# Fitting an antibody around a loop tyrosine on a Bacillus protein

A tyrosine sits in a loop just past a short helix, with a tryptophan and several charged side chains nearby. It is the landmark of the site explored here, on a Bacillus protein annotated as a group-specific protein. The sequence used may be just one domain of it.

Target: MNNNILDIKIDEQKIEELFLEELRKRLDHIEHRKMFWDMKELCRQTCMSGNSIRENWFYDERFPKFKIDGKWYFSALEVEKFLLM

The binder was an antibody Fv, with a heavy (VH) and a light (VL) variable domain.

Starting design: VH: DVQLQESGPSLVKPSQTLSLTCSVTGDSVTSGAWSWIRKFPGNRLEYMGYVLSRGSTYYNPSLKSRISITRDTSKNQYYLDLNSVTTEDTATYYCANVLKGYWGQGTLVTVSA VL: DIVLTQSPATLSVTPGNSVSLSCRASQSIDDFLHWYQQKSHESPRLLIKAASTRVSGIPSRFSGSGSGTDFTLSINSVETEDFGMYFCQQYDDPPFTFGGGTKLEIK

The predicted pose of the binder on its target:
Amino acid sequence: MNNNILDIKIDEQKIEELFLEELRKRLDHIEHRKMFWDMKELCRQTCMSGNSIRENWFYDERFPKFKIDGKWYFSALEVEKFLLM
Amino acid sequence: DVQLQESGPSLVKPSQTLSLTCSVTGDSVTSGAWSWIRKFPGNRLEYMGYVLSRGSTYYNPSLKSRISITRDTSKNQYYLDLNSVTTEDTATYYCANVLKGYWGQGTLVTVSA
Amino acid sequence: DIVLTQSPATLSVTPGNSVSLSCRASQSIDDFLHWYQQKSHESPRLLIKAASTRVSGIPSRFSGSGSGTDFTLSINSVETEDFGMYFCQQYDDPPFTFGGGTKLEIK
């Protein structure tokens, strides 16, 4: 995001501190859990094997999943929403 | 010991519906992803679709609205219906569970006037 | 659809020699790849799951390797019962497509 009204004398440490503070606030809002899971974390969070996830959820076209650099990832919130349907 | 067995007609006329049954023994159709796969003359394999443990289905977009996969849990069977067949649907049809590696014996279905 | 390209299309080999079969995916499929053997008039037989895990009951002369896009099935000291068709299949993203196959035949 380009904020064209930046003070060019802004301390880089101060900017980093503000970013980390905002990140911490967002993480606290989601109860201190990872926002995105890989398959390993999905298995851990649901107490299911990878095969069980595939047989029940993963291959369902409505299951929220996305791929980054050839690996599958899952939004924790969207998975929870899918499971409550 | 898991066995999958296809049954159904070996000859179907163009424009009709091809209907096949897969009978499963040694495992439950409510446990796994149960698939239909066909092999055309010339050894090309095509994945047709599946039904999952919870009953949801996937169909290959190449078959679009022509395909339906259903199951009957009381008989431990699942089914393929392929509508509006043409001679290009002539193939050996297999039921299979890809994740577990189970395949039926295959049944040749010829579509001919 | 994820395309799997198998090479070579045909391999001629004398029993006792070793061979390697190639399967290449059009995008990364991690290790979600199966290797099958299919002999004439038989259904496919799963040899290797997850690119490298030999299925119980499959002879140790069969092995699989690779991840991402490039995969190899190796057969050490080919036996006469090994001749037939070999297919790879991806199960990462449906439709779970197959390669075109490699025919292993006696030289």

Every structure and every effect on binding below was computed, and none was measured. Numbering runs sequentially along each chain, without an antibody numbering scheme. Binder residues carry a VH or VL label, and unlabelled residues belong to the target.

In the starting model, that tyrosine, Tyr59, was surrounded by VH Tyr50, VH Leu52, VH Leu99 and VL Phe96. CDR-H2 ran alongside Glu55, Asn56, Trp57 and Asp60, while the light chain reached Arg54, Lys67 and Trp72. A script chose the mutations, applying each round to the best design so far.

## Round 1: VH R54L, VL F32Y and VL P94A

With VH R54L, VL F32Y and VL P94A together, computed binding hardly moved. VH Arg54 had rested against Asn56 and Trp57, which leucine only grazed. VL Tyr32 lay against Arg54 as phenylalanine had, and VL Ala94 lost a faint contact with Tyr59. Arg54 gained polar contacts with VL Tyr91 and VL Asp92 but parted from VH Leu99. Gains and losses may have cancelled, and the starting design stayed.

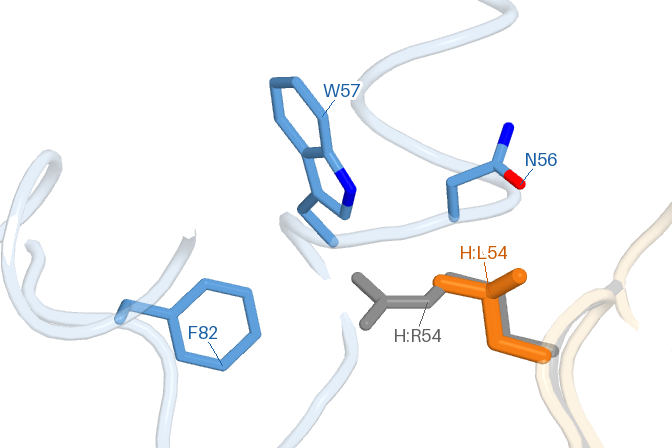
VH R54L near Asn56, Trp57 and Phe82, with the old side chain in gray, the new one in orange and target residues in blue. The close-ups each come from a single predicted structure, whose polar contacts are dashed; the description keeps to bonds found in a majority of the models.

## Round 2: VH R54E

VH R54E was predicted to bind worse. The variant could not be placed reliably, so its contacts are unknown. Reversing the charge beside Asn56 and Trp57 may have been costly because the acidic Glu55 and Asp60 are also near this loop.

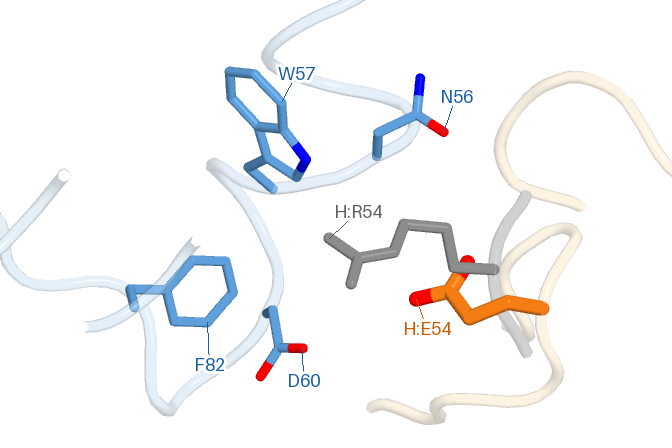
VH R54E laid onto the earlier design's pose, with Asn56, Trp57, Asp60 and Phe82.

## Round 3: VH S56K

VH S56K left predicted affinity about where it was. The serine had hydrogen-bonded to Asp60. Lysine could in principle form a salt bridge there, but the model was too uncertain to show one, and the mutation was not kept.

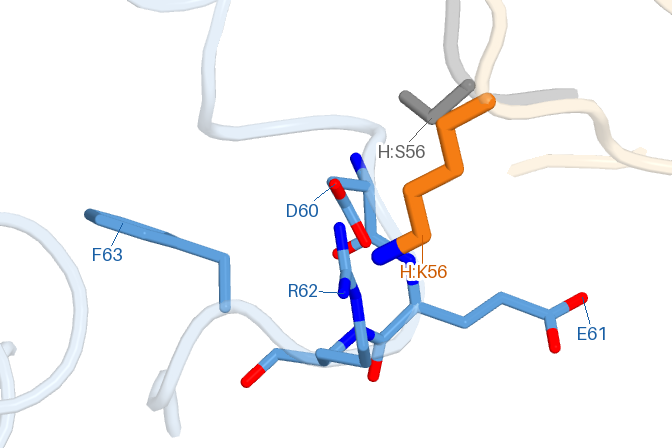
VH S56K laid onto the earlier design's pose, beside Asp60, Glu61, Arg62 and Phe63.

## Round 4: VH G32L, VL F32L and VL F96Y

Computed binding went down with VH G32L, VL F32L and VL F96Y. These changes added bulk near Glu55, removed a ring from Arg54 and introduced a hydroxyl beside Tyr59. No dependable arrangement emerged, and any of them could have been responsible.

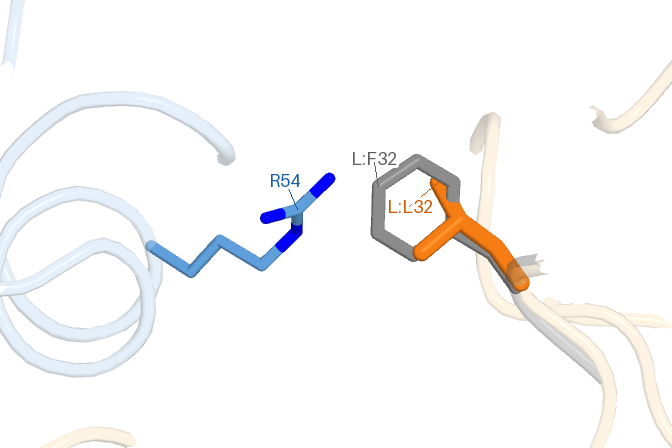
VL F32L laid onto the earlier design's pose, next to Arg54.

## Round 5: VL D93I

VL D93I made no real difference to the modelled interface. Isoleucine leaned on Trp72 just as aspartate had, suggesting that this contact did not depend on charge. The starting design remained the best so far.

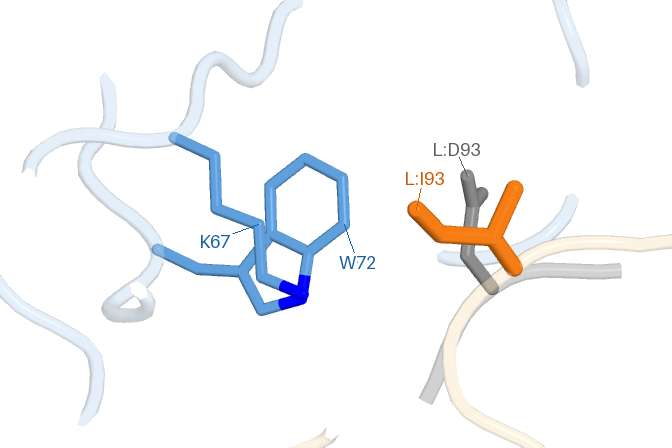
VL D93I with Lys67 and Trp72.

## Round 6: VL F32Q

VL F32Q was predicted to bind far better. Phenylalanine had simply lain against Arg54, whereas glutamine hydrogen-bonded to it. VH Leu99 also picked up Asn51, and VL Ser28 met Gly70.

Arginine's charged tip is rich in hydrogen-bond donors, and a flexible amide offers it an acceptor. That probably explains the gain, since the tyrosine of round 1 had made no such bond. The mutation was carried forward.

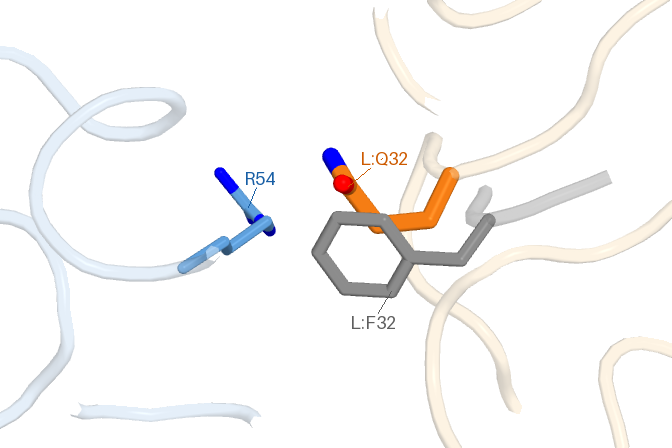
VL F32Q beside Arg54.

## Round 7: VH L52D, VH R54N and VL S28Y

The modelled interface deteriorated sharply with VH L52D, VH R54N and VL S28Y. The old residues had contacted Tyr59 and Asp60, Asn56, and Lys67 and Gly70, respectively. Their replacements could not be located with confidence. An aspartate next to Asp60 is a plausible culprit, though it was never tested alone.

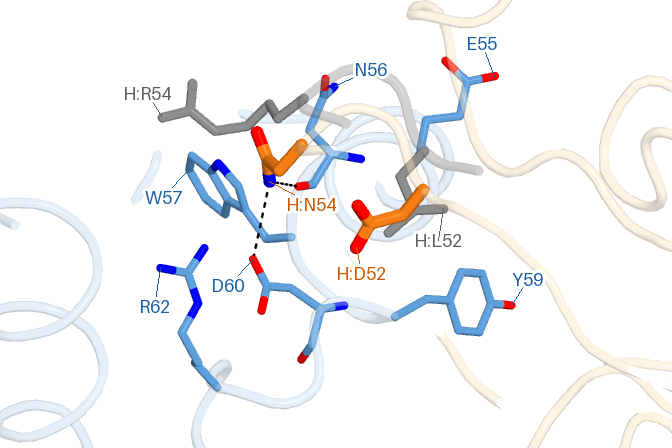
VH L52D and VH R54N, with Glu55, Asn56, Trp57, Tyr59, Asp60 and Arg62.

## Round 8: VH G32S, VH R54I and VH L99S

Combining VH G32S, VH R54I and VH L99S was expected to reduce affinity greatly. In the best design so far, VH Gly32 made a backbone hydrogen bond to Glu55, and VH Leu99 spanned Asn51, Arg54 and Tyr59. Serine is probably too short to replace that leucine, but the unsettled model could not separate the three effects.

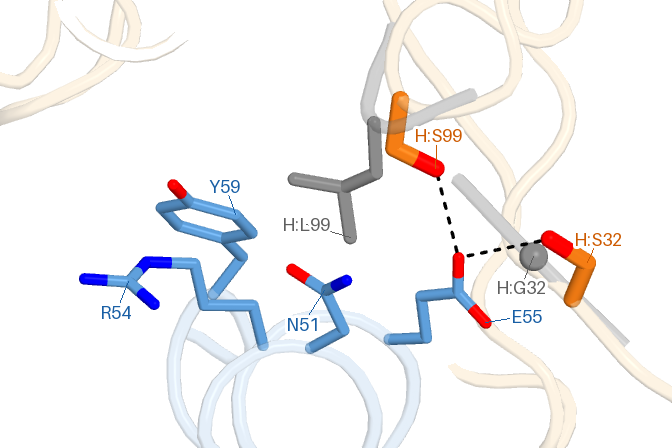
VH L99S and VH G32S among Asn51, Arg54, Glu55 and Tyr59.

## Round 9: VH S53D

On its own, VH S53D sent computed binding steeply down. Serine had held the backbone of Glu55 through hydrogen bonds. Aspartate lost them and merely brushed Asn56, while VH Leu99 left Asn51. A carboxylate cannot normally donate a hydrogen bond to a backbone carbonyl, and Glu55 may have repelled it as well.

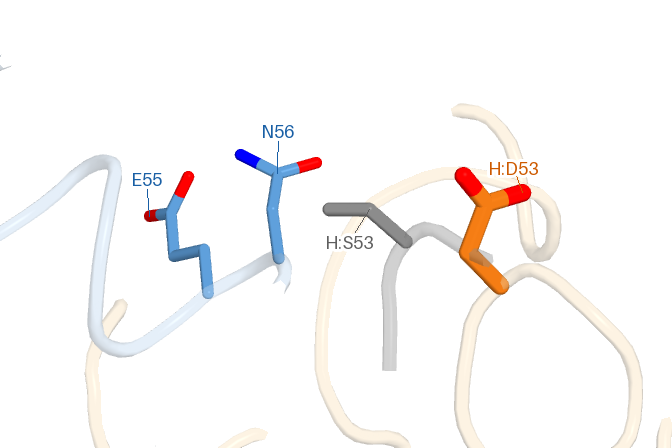
VH S53D near Glu55 and Asn56.

## Round 10: VH S31R, VH G32E and VL Q27L

The variant carrying VH S31R, VH G32E and VL Q27L was predicted to bind much worse, and its position on the target was uncertain. VH Ser31 and VL Gln27 had only skimmed Glu55 and Lys67, respectively. Suspicion falls on replacing the glycine bonded to Glu55 with another acid, although that remains an inference.

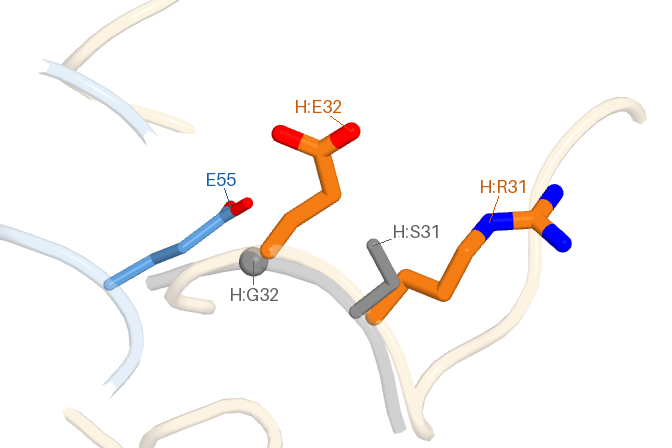
VH G32E and VH S31R beside Glu55.

## Round 11: VH A33S, VH L52F and VL S28D

VH A33S, VH L52F and VL S28D lowered computed binding. VH Phe52 reached further than leucine, adding Glu55, Asn56 and Trp57 to its neighbours. However, VH Ser33 lost the alanine's contact with Tyr59, and the backbone bond between VH Ser53 and Glu55 disappeared. VL Asp28 traded Lys67 and Gly70 for a salt bridge with Lys71. The new contacts apparently did not repay the lost ones.

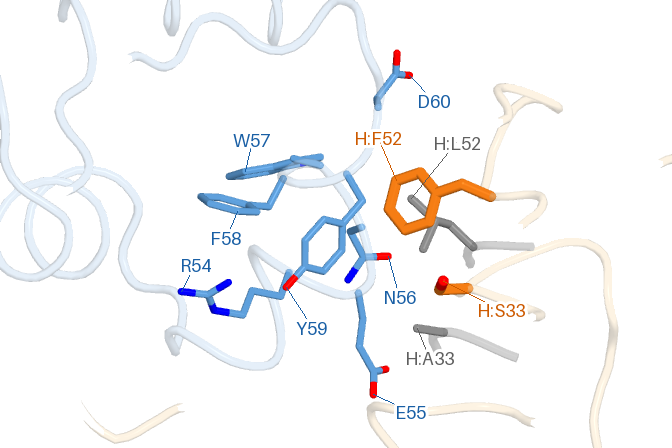
VH L52F and VH A33S against the target stretch from Arg54 to Asp60.

## Round 12: VH K100R

Predicted binding held steady with VH K100R. Lysine had no consistent partner, while arginine formed a salt bridge with Glu55. Such pairs can gain little because both charges give up contact with water. The VL F32Q design remained the best so far.

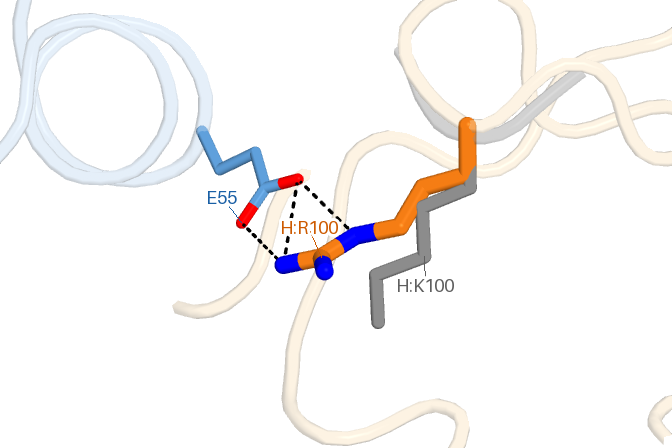
VH K100R with Glu55.

## Round 13: VH A33L, VH L52Y and VH S53N

The modelled interface improved with VH A33L, VH L52Y and VH S53N. Where leucine had touched Tyr59 and Asp60, VH Tyr52 covered those plus Glu55, Asn56 and Trp57, and came within hydrogen-bonding reach of the backbone from Arg54 through Tyr59. VH Asn53 bonded to the backbone of Glu55 and Asn56, and VH Leu33 kept the contact with Tyr59. Some contacts went, including the hydrogen bond from VH Ser56 to Asp60.

The phenylalanine of round 11 had covered the same residues without those backbone bonds, which points to the tyrosine's hydroxyl. Its companions differed, however, so the credit belongs to the set. All three mutations were kept.

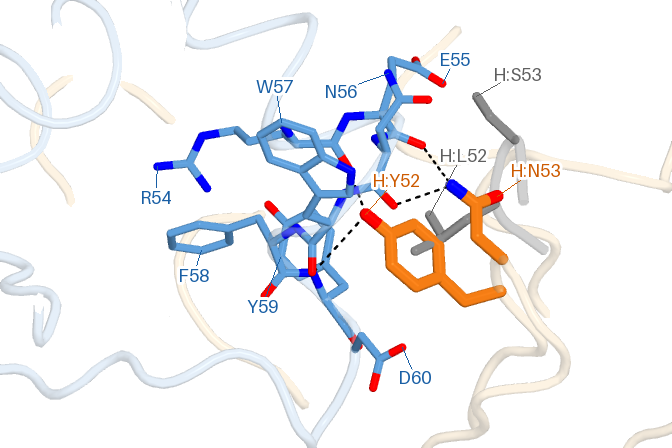
VH L52Y and VH S53N along the target stretch from Arg54 to Asp60.

## Round 14: VH Y52R, VH R54Y and VL D92L

Computed binding fell a long way with VH Y52R, VH R54Y and VL D92L. VH Arg52 retained only part of the tyrosine's backbone bonding, and VH Tyr54 lost the arginine's contact with Phe82. VL Leu92 touched Phe58 and Trp72, but gave up the aspartate's salt bridges to Arg54 and Lys67 and its hydrogen bond to Trp72. Weakening polar anchors on both chains probably accounted for the drop.

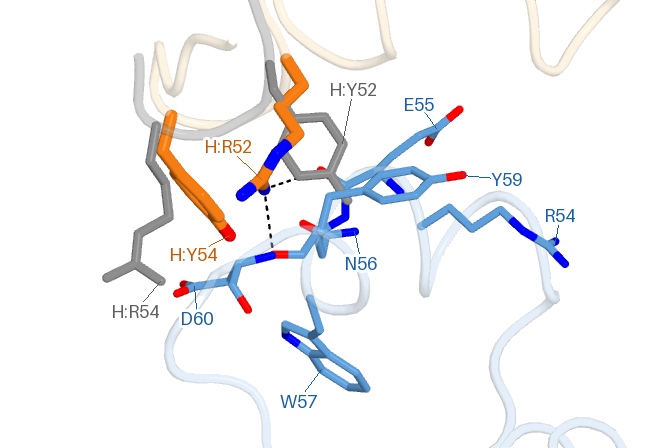
VH Y52R and VH R54Y, with the old binder laid onto the new pose, near Arg54, Glu55, Asn56, Trp57, Tyr59 and Asp60.

## Round 15: VH Y52T, VH S56R and VL D93S

VH Y52T, VH S56R and VL D93S were expected to reduce affinity. VH Thr52 made only glancing contact with Tyr59 and Asp60, and the backbone bonds from both this position and VH Asn53 vanished. VH Arg56 found a salt bridge with Glu61 but also approached the like-charged Arg62, while VL Ser93 loosened the contact with Trp72. A hydroxyl on so short a side chain seemingly could not stand in for tyrosine.

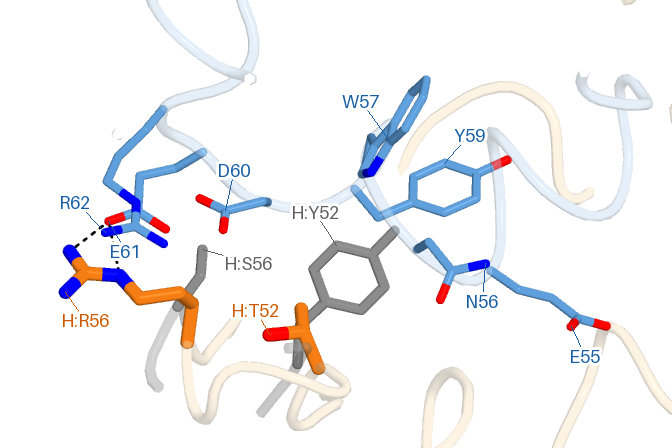
VH Y52T and VH S56R, with Glu55, Asn56, Trp57, Tyr59, Asp60, Glu61 and Arg62.

## Round 16: VH Y52N, VL D92K and VL P94N

With VH Y52N, VL D92K and VL P94N, the design was predicted to bind far worse. No trustworthy model of the contacts resulted. Likely causes include losing the ring at VH position 52 and placing a positive charge where VL Asp92 had paired with Arg54 and Lys67.

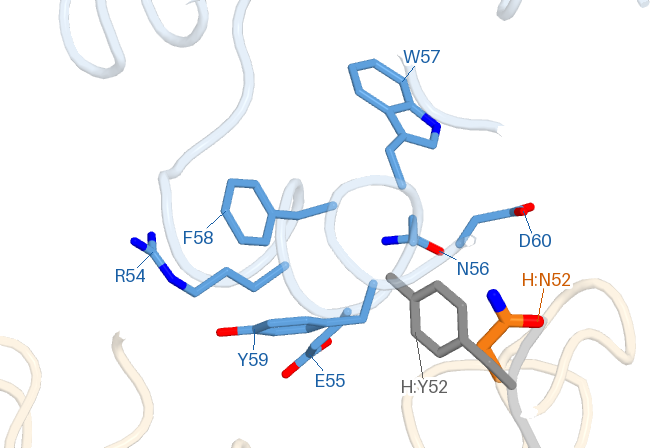
VH Y52N with the target stretch from Arg54 to Asp60.

## Round 17: VH R54Q, VH S56A and VH L99F

A large fall in computed binding followed VH R54Q, VH S56A and VH L99F. VH Gln54 lost the contact with Phe82. VH Ala56 stayed against Asp60, and VH Phe99 kept Arg54 and Tyr59 but no longer met Glu55. These modest changes do not readily explain so large a loss.

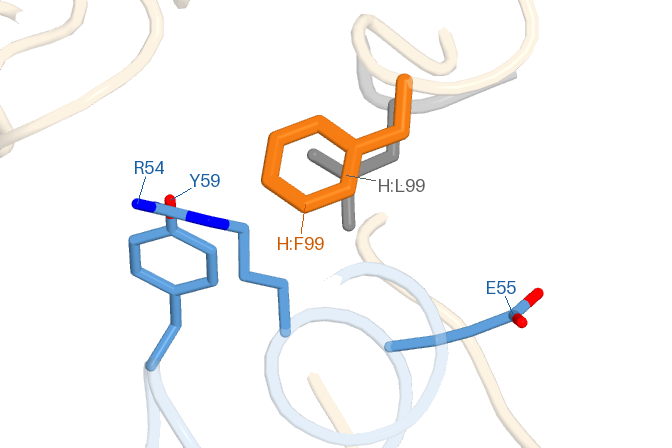
VH L99F beside Arg54, Glu55 and Tyr59.

## Round 18: VH S56A, VH T57I and VH K100R

Computed binding went up with VH S56A, VH T57I and VH K100R. VH Ala56 sat against Asp60 like the serine before it, and VH Ile57, like threonine, had no steady target contact. VH Arg100 turned a faint contact with Glu55 into a salt bridge, and VH Arg54 gained a backbone hydrogen bond to Arg62.

The same salt bridge had brought no gain in round 12, so the benefit may have depended on the reshaped CDR-H2 or on the accompanying mutations. All three were kept.

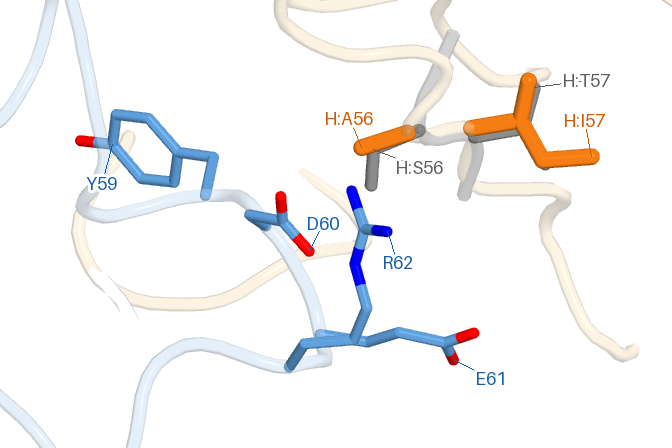
VH S56A and VH T57I near Tyr59, Asp60, Glu61 and Arg62.

## The best design overall

The round 18 design finished on top, carrying VL F32Q and VH A33L, L52Y, S53N, S56A, T57I and K100R. It was predicted to bind far better than the start, though its modelled interface was only moderately confident.

Final design: VH: DVQLQESGPSLVKPSQTLSLTCSVTGDSVTSGLWSWIRKFPGNRLEYMGYVYNRGAIYYNPSLKSRISITRDTSKNQYYLDLNSVTTEDTATYYCANVLRGYWGQGTLVTVSA VL: DIVLTQSPATLSVTPGNSVSLSCRASQSIDDQLHWYQQKSHESPRLLIKAASTRVSGIPSRFSGSGSGTDFTLSINSVETEDFGMYFCQQYDDPPFTFGGGTKLEIK

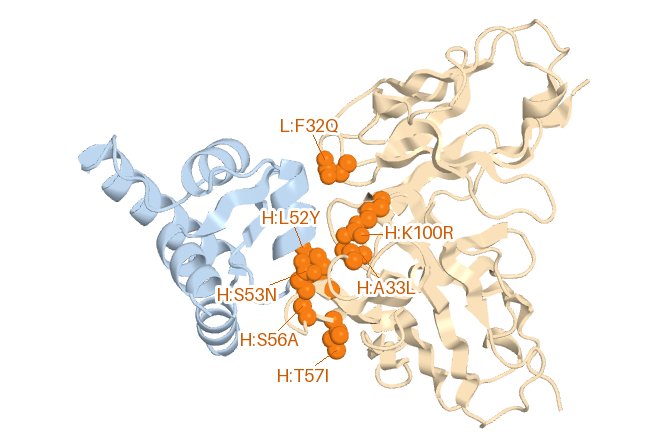
The whole final complex, with the target in pale blue, the binder in pale orange and side chains that differ from the start as orange spheres.

## What this target wants

The predictions favor a hydrophobic and aromatic surround for Tyr59, supplied by VH Leu33, VH Tyr50, VH Leu99 and VL Phe96. Beside it, they favor hydrogen bonds to the target's backbone, from a tyrosine at VH 52 and a neutral polar residue, serine or asparagine, at VH 53.

The clearest single preference was for glutamine at VL 32, facing Arg54. The best model also paired VL Asp92 with Lys67 and Trp72, and VH Arg100 with Glu55. Arginine remained at VH 54, reaching Phe82 and Met85, while VH 56 and VL 93 appeared more tolerant.

Acids at VH 53 and VH 54 are the clearest things to avoid, as each lowered computed binding alone. Replacing VH Gly32, VH Tyr52, VH Leu99 or VL Asp92 also looks risky, although that evidence came only from combined mutations.